A glutamine on one strand of the target, an aconitase X swivel domain-containing protein from Phyllobacteriaceae, touched all three CDR loops of the starting nanobody. Beside it lay a loop and helical surface bordered by arginines. All structures and binding outcomes here were computer predictions, not measurements.

Target: MTPSDVRTTGVDVLVPGQCCGKPMQIEPLSFWGGFDSSDGRVIDRFHPAHTISLTGHILFMAHARGSSSGASVLAEAIRLRTAPAAFCLLQRDAIIAIGAMVAQRLYALPCPVLVFRDADRWSDLATQNRLRIDATPDGVDIEA

Starting nanobody: EVQLVESGGGLVQAGGSLRLSCVASGIDISKYSLAWYRQPPGNERDWVATIYQDIIVPADSVKGRFTVSRDNAKNTLYLQMNSLEPEDTATYYCWDHFNDIWGQGTLVTVSS

Predicted starting complex, target first:
Amino acid sequence: MTPSDVRTTGVDVLVPGQCCGKPMQIEPLSFWGGFDSSDGRVIDRFHPAHTISLTGHILFMAHARGSSSGASVLAEAIRLRTAPAAFCLLQRDAIIAIGAMVAQRLYALPCPVLVFRDADRWSDLATQNRLRIDATPDGVDIEA
Amino acid sequence: EVQLVESGGGLVQAGGSLRLSCVASGIDISKYSLAWYRQPPGNERDWVATIYQDIIVPADSVKGRFTVSRDNAKNTLYLQMNSLEPEDTATYYCWDHFNDIWGQGTLVTVSS
Repeated sequence: MTPSDVRTTGVDVLVPGQCCGKPMQIEPLSFWGGFDSSDGRVIDRFHPAHTISLTGHILFMAHARGSSSGASVLAEAIRLRTAPAAFCLLQRDAIIAIGAMVAQRLYALPCPVLVFRDADRWSDLATQNRLRIDATPDGVDIEA
Repeated sequence: EVQLVESGGGLVQAGGSLRLSCVASGIDISKYSLAWYRQPPGNERDWVATIYQDIIVPADSVKGRFTVSRDNAKNTLYLQMNSLEPEDTATYYCWDHFNDIWGQGTLVTVSS
């Protein structure tokens, strides 16, 4: 961890945690019905990322779709280590947040969930080769 | 730069015990999620246990036999393995979730 950790402004931390991974931007996805927790792949046949593995990626998605059952799918994926490493959203999403929070408390596996207020910053970070996220309840540091 | 170095592997008889160490540099292990994995000969890596802050979760296959602990002053993660079985034979790795960094592994052989 570098001594120049600079707090990233304009980002709300819904679920704290730390991770490192390659960003991947996708269209909104429903984890209930659109994602297979057993292998971490998109199974919605009509989604542009159909068959792509989300495992270990820092997922850039403007918002999620679907029902409250998505929280249990996400928590199970985190338990199985097939889930994205983190969520970088443009809208608050309680379902994603609950799934990640439950998994952190039950399985010791952080999956930070962030909400960006600045879409340009969000888009720029989504194009990086690798990101490091260090999110606490007080704020977040993101390094490319 | 983050580095993880495992040690403590070796040959042990079934029913025996062994303690593995993972010395970390470049990261404060008290703040981040770290895990032990193992790779049996000819097989995929299997999750063994994870520690994050005050939460320790072992895999069902090792629950009650393996214990994870850490020494923050030495920045070292430990895996205490008791009641070892031949099926525990594997190369054991520590993994830094935050940086996606693996150690080189340490071989454990459990003889019957």

Residues were numbered sequentially along each chain, without an antibody scheme. Each mutant was made from, and compared with, the best design so far, called the parent sequence.

## Binder Tyr32 and Asp100

The outcome of changing tyrosine 32 to isoleucine and aspartate 100 to methionine was a predicted loss of binding. In CDR1, Tyr32 had rested against target Gln18 and hydrogen-bonded to target Asp134, while Asp100 in CDR3 only grazed the target. The mutant could not be placed reliably, and neither mutation could be blamed alone.

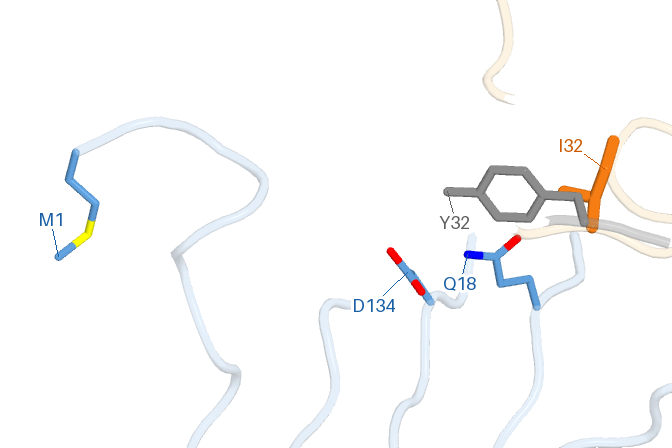
Tyrosine 32 to isoleucine, with the old side chain gray, the new one orange, and target Met1, Gln18 and Asp134 blue. Dashes in these pictures mark polar contacts in a single prediction; the text counts only contacts that most of the models share.

## Binder Tyr32

As for tyrosine 32 to methionine, predicted binding ended up far worse, with no dependable pose. Methionine offered neither a flat ring for target Gln18 nor a hydroxyl for target Asp134, suggesting that hydrophobicity alone was insufficient here.

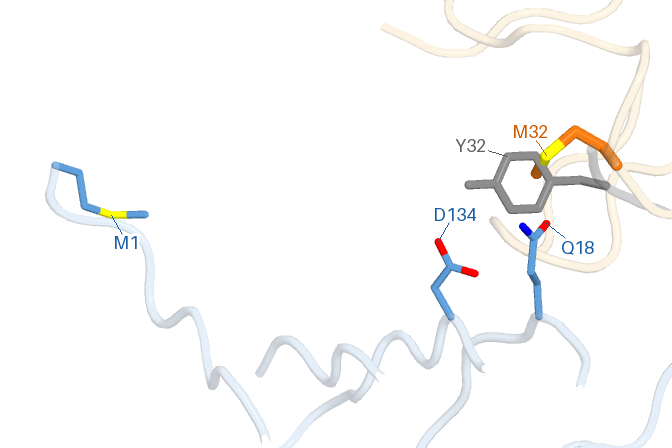
Tyrosine 32 to methionine, near target Met1, Gln18 and Asp134.

## Binder His97

With histidine 97 to asparagine in CDR3, the binder was expected to bind more tightly. Histidine had touched target Cys19, whereas asparagine made no lasting contact. Binder Lys31 gained a salt bridge to target Asp134, while binder Thr50 lost target Leu109 and binder Phe98 lost target Ile133 and Asp134. The benefit may therefore have been indirect. This mutant became the parent sequence.

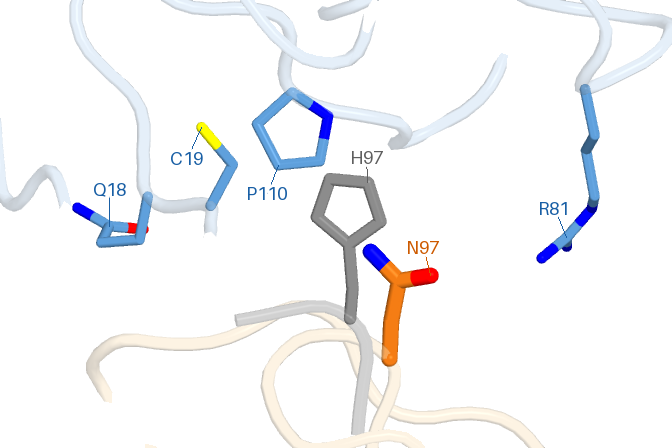
Histidine 97 to asparagine, near target Gln18, Cys19, Arg81 and Pro110.

## Binder Tyr32 and Asp54

Next came tyrosine 32 to leucine with aspartate 54 to tryptophan, which badly hurt predicted binding and left the pose uncertain. The pair removed both the ring against target Gln18 and the CDR2 carboxylate that formed a salt bridge with target Arg105. Either loss could have been responsible.

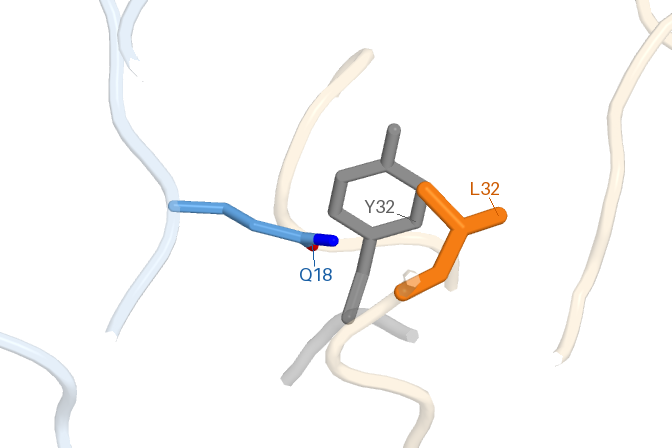
Tyrosine 32 to leucine, beside target Gln18.

## Binder Thr50 and Asn99

The outcome of threonine 50 to tryptophan with asparagine 99 to glutamate was a predicted gain in binding. In CDR2, threonine had touched target Ala108, while the broader indole reached target Tyr107 and Leu109. In CDR3, a glancing contact with target Arg132 became a salt bridge. Binder Lys31 also settled against target Gln18. Added nonpolar contact and charge pairing were both plausible causes, and both mutations were carried forward.

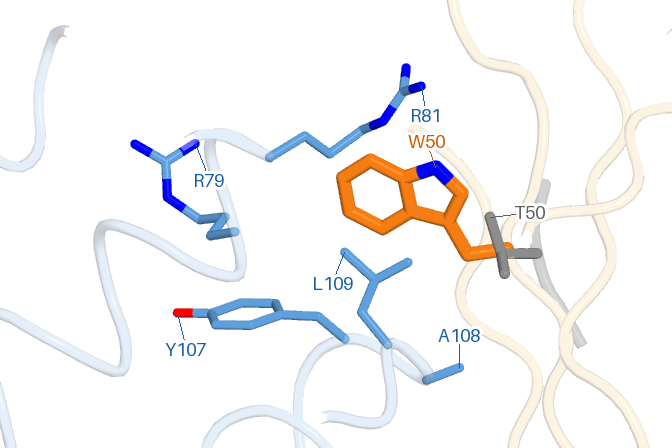
Threonine 50 to tryptophan, among target Arg79, Arg81, Tyr107, Ala108 and Leu109.

## Binder Val57

As for valine 57 to alanine in CDR2, the binder ended up binding far better in the prediction. Both side chains touched target Tyr107, and binder Ile55 gained a contact with target Gln104. The smaller residue perhaps let the loop sit closer to the helix, though the contacts hardly explained so large a gain. Ala57 joined the parent sequence.

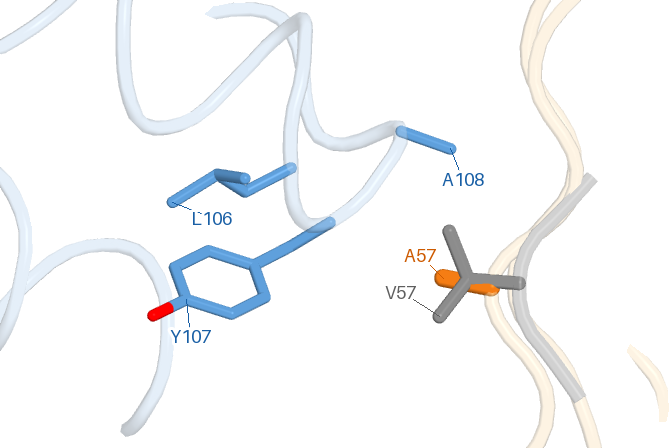
Valine 57 to alanine, beside target Leu106, Tyr107 and Ala108.

## Binder Phe98

With phenylalanine 98 to tyrosine, the binder was expected to bind much less tightly. This CDR3 ring had nestled among target Gln18, Cys19, Cys20 and Arg132. Tyrosine kept all but Cys20, and binder Ser33 gained a hydrogen bond to the backbone of target Ala108. The extra hydroxyl may have shifted a closely fitted ring.

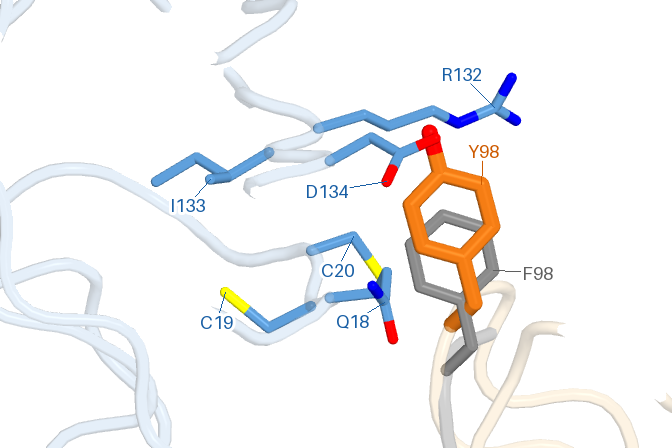
Phenylalanine 98 to tyrosine, among target Gln18, Cys19, Cys20, Arg132, Ile133 and Asp134.

## Binder Tyr32 and Tyr52

Combining tyrosine 32 to methionine with tyrosine 52 to phenylalanine sharply weakened predicted binding, and no trustworthy pose emerged. In CDR2, Tyr52 had hydrogen-bonded to target Gln18 and lain against target Gln104, Ala108 and Pro110. Phenylalanine lacked the hydroxyl, but Met32 had already been very damaging alone, so that hydroxyl's worth remained unresolved.

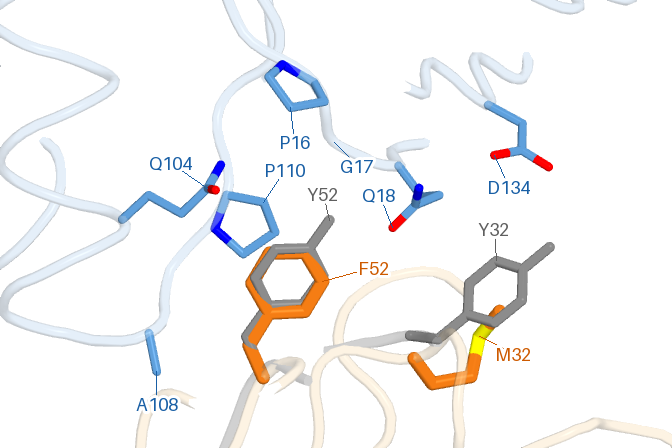
Tyrosine 52 to phenylalanine and tyrosine 32 to methionine, overlaid on the parent pose near target Gln18, Gln104, Ala108, Pro110 and Asp134.

## Binder Glu99

The outcome of returning glutamate 99 to asparagine was a large predicted loss of binding. The salt bridge with target Arg132 gave way to a hydrogen bond. This reversal isolated position 99 from Trp50 and suggested that a carboxylate, with its charge and longer reach, suited the arginine better than a neutral amide.

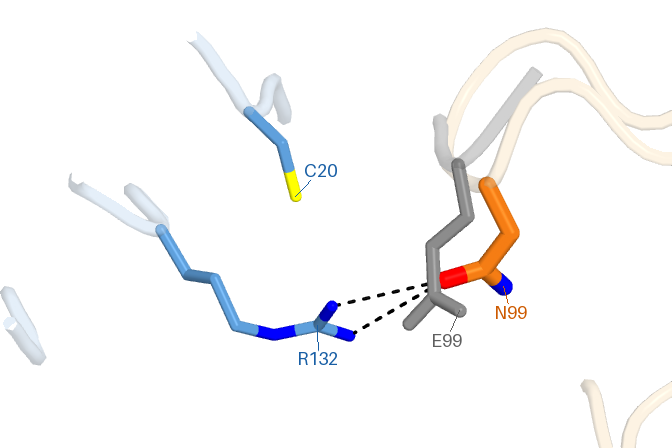
Glutamate 99 to asparagine, near target Cys20 and Arg132.

## Binder Lys31

As for lysine 31 to arginine in CDR1, predicted binding ended up about the same. Arginine kept the salt bridge to target Asp134 but lost contact with target Gln18, while binder Tyr32 regained its hydrogen bond to that aspartate. Either positive side chain seemed adequate, and the parent sequence kept lysine.

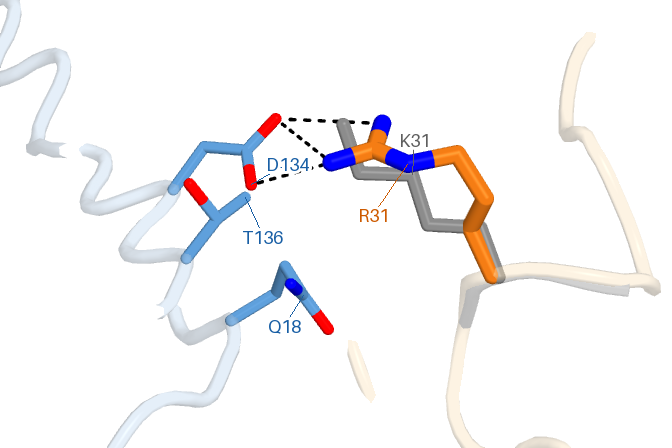
Lysine 31 to arginine, near target Gln18, Asp134 and Thr136.

## Binder Ile55

With isoleucine 55 to glutamine in CDR2, much weaker binding was expected, and the mutant found no convincing placement. Isoleucine had fitted against target Gln104, Arg105 and Ala108. Their methylene and methyl groups probably suited a compact hydrocarbon better than a flexible amide.

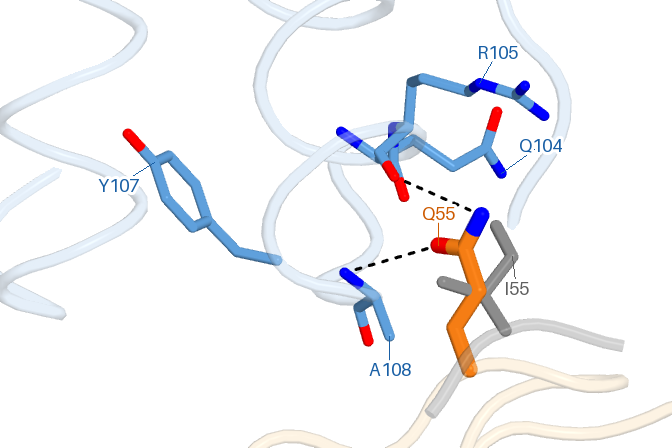
Isoleucine 55 to glutamine, near target Gln104, Arg105, Tyr107 and Ala108.

## Binder Ser33

Changing serine 33 to leucine in CDR1 greatly harmed predicted binding and left the complex ill defined. Serine had sat against target Pro110. Leucine probably needed more room than this loop allowed, and its side chain could not form hydrogen bonds.

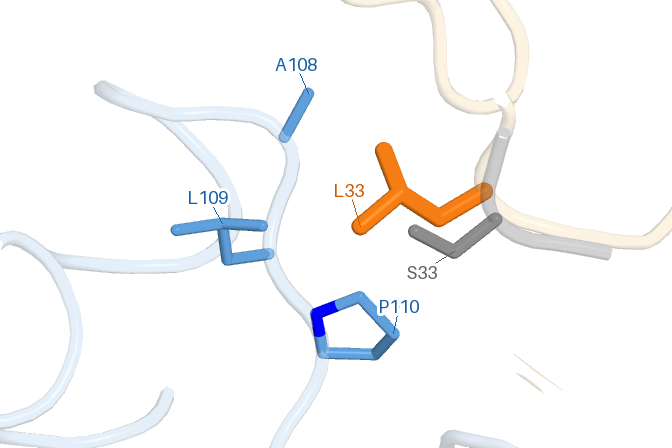
Serine 33 to leucine, overlaid on the parent pose beside target Ala108, Leu109 and Pro110.

## Binder Phe98 again

The outcome of phenylalanine 98 to proline was a steep predicted loss of binding, without a reliable pose. Proline removed the aromatic surface facing target Gln18, Cys19, Cys20 and Arg132, and may also have distorted CDR3. Together with the tyrosine mutant, this suggested a site closely matched to phenylalanine.

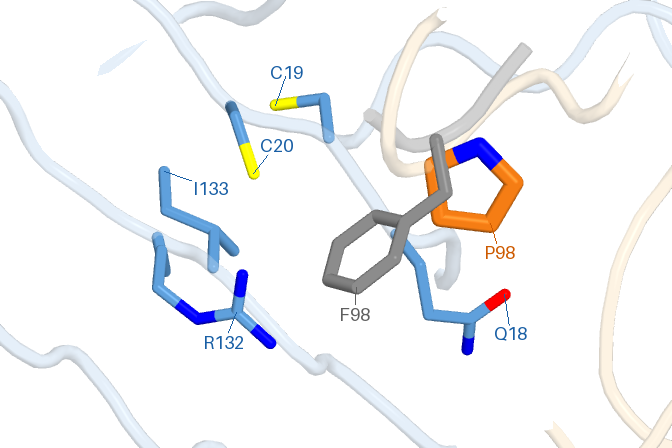
Phenylalanine 98 to proline, overlaid on the parent pose among target Gln18, Cys19, Cys20, Arg132 and Ile133.

## Binder Ile55 again

As for isoleucine 55 to tryptophan, modelled binding ended up far worse, and the pose was uncertain. The indole was probably too bulky for the space beside target Gln104, Arg105 and Ala108. Since glutamine had also fared badly, both size and nonpolar character appeared to matter.

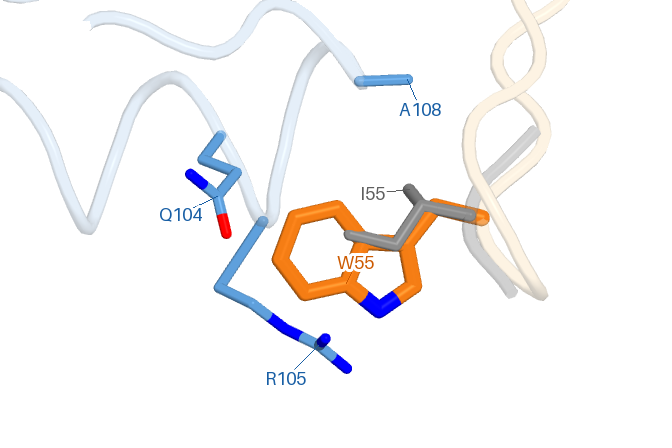
Isoleucine 55 to tryptophan, overlaid on the parent pose beside target Gln104, Arg105 and Ala108.

## Binder Tyr52

With tyrosine 52 to glycine, the binder was expected to bind far less tightly, and it could not be positioned with confidence. Glycine removed both the hydrogen bond to target Gln18 and the ring against target Gln104, Ala108 and Pro110. The tyrosine had apparently served as a bridge between strand and helix.

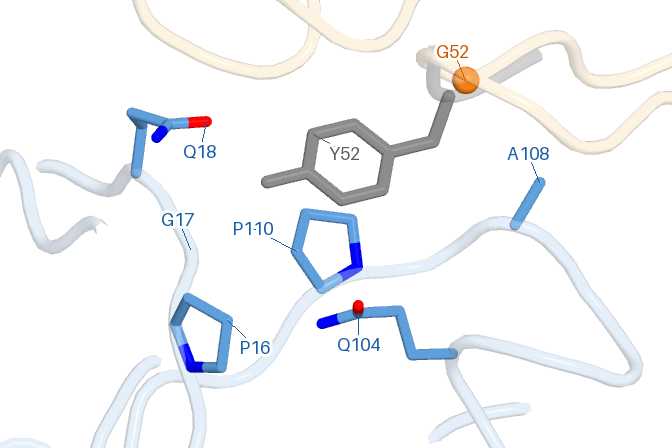
Tyrosine 52 to glycine, overlaid on the parent pose near target Gln18, Gln104, Ala108 and Pro110.

## What the predictions favored

The best design carried Trp50, Ala57, Asn97 and Glu99. It had a confidently modelled interface and far better predicted binding than the starting nanobody.

Final nanobody: EVQLVESGGGLVQAGGSLRLSCVASGIDISKYSLAWYRQPPGNERDWVAWIYQDIIAPADSVKGRFTVSRDNAKNTLYLQMNSLEPEDTATYYCWDNFEDIWGQGTLVTVSS

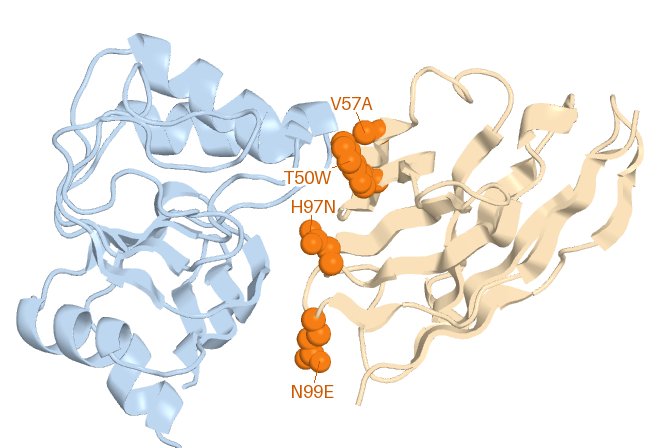
The final complex, with the target pale blue, the binder pale orange, and side chains that differ from the start as orange spheres.

The predictions favored aromatic rings around target Gln18, supplied by binder Tyr32, Tyr52 and Phe98. Along the helix and adjoining loop, they favored compact binder residues: Ser33 at target Pro110, Ile55 at target Ala108 and Ala57 at target Tyr107. Binder Trp50 covered target Arg79, Tyr107 and Leu109, although it was never tested alone, and Asn97 was preferred to histidine despite making no steady contact.

Complementary charges completed the site. The best supported pair was binder Glu99 with target Arg132. Lysine or arginine at binder position 31 met target Asp134, and binder Asp54 met target Arg105, though its contribution was not isolated. The binder changes to avoid were replacing the rings at 32, 52 or 98 with nonaromatic residues, adding a hydroxyl at 98, adding bulk at 33 or 55, and placing a neutral amide at 55 or 99.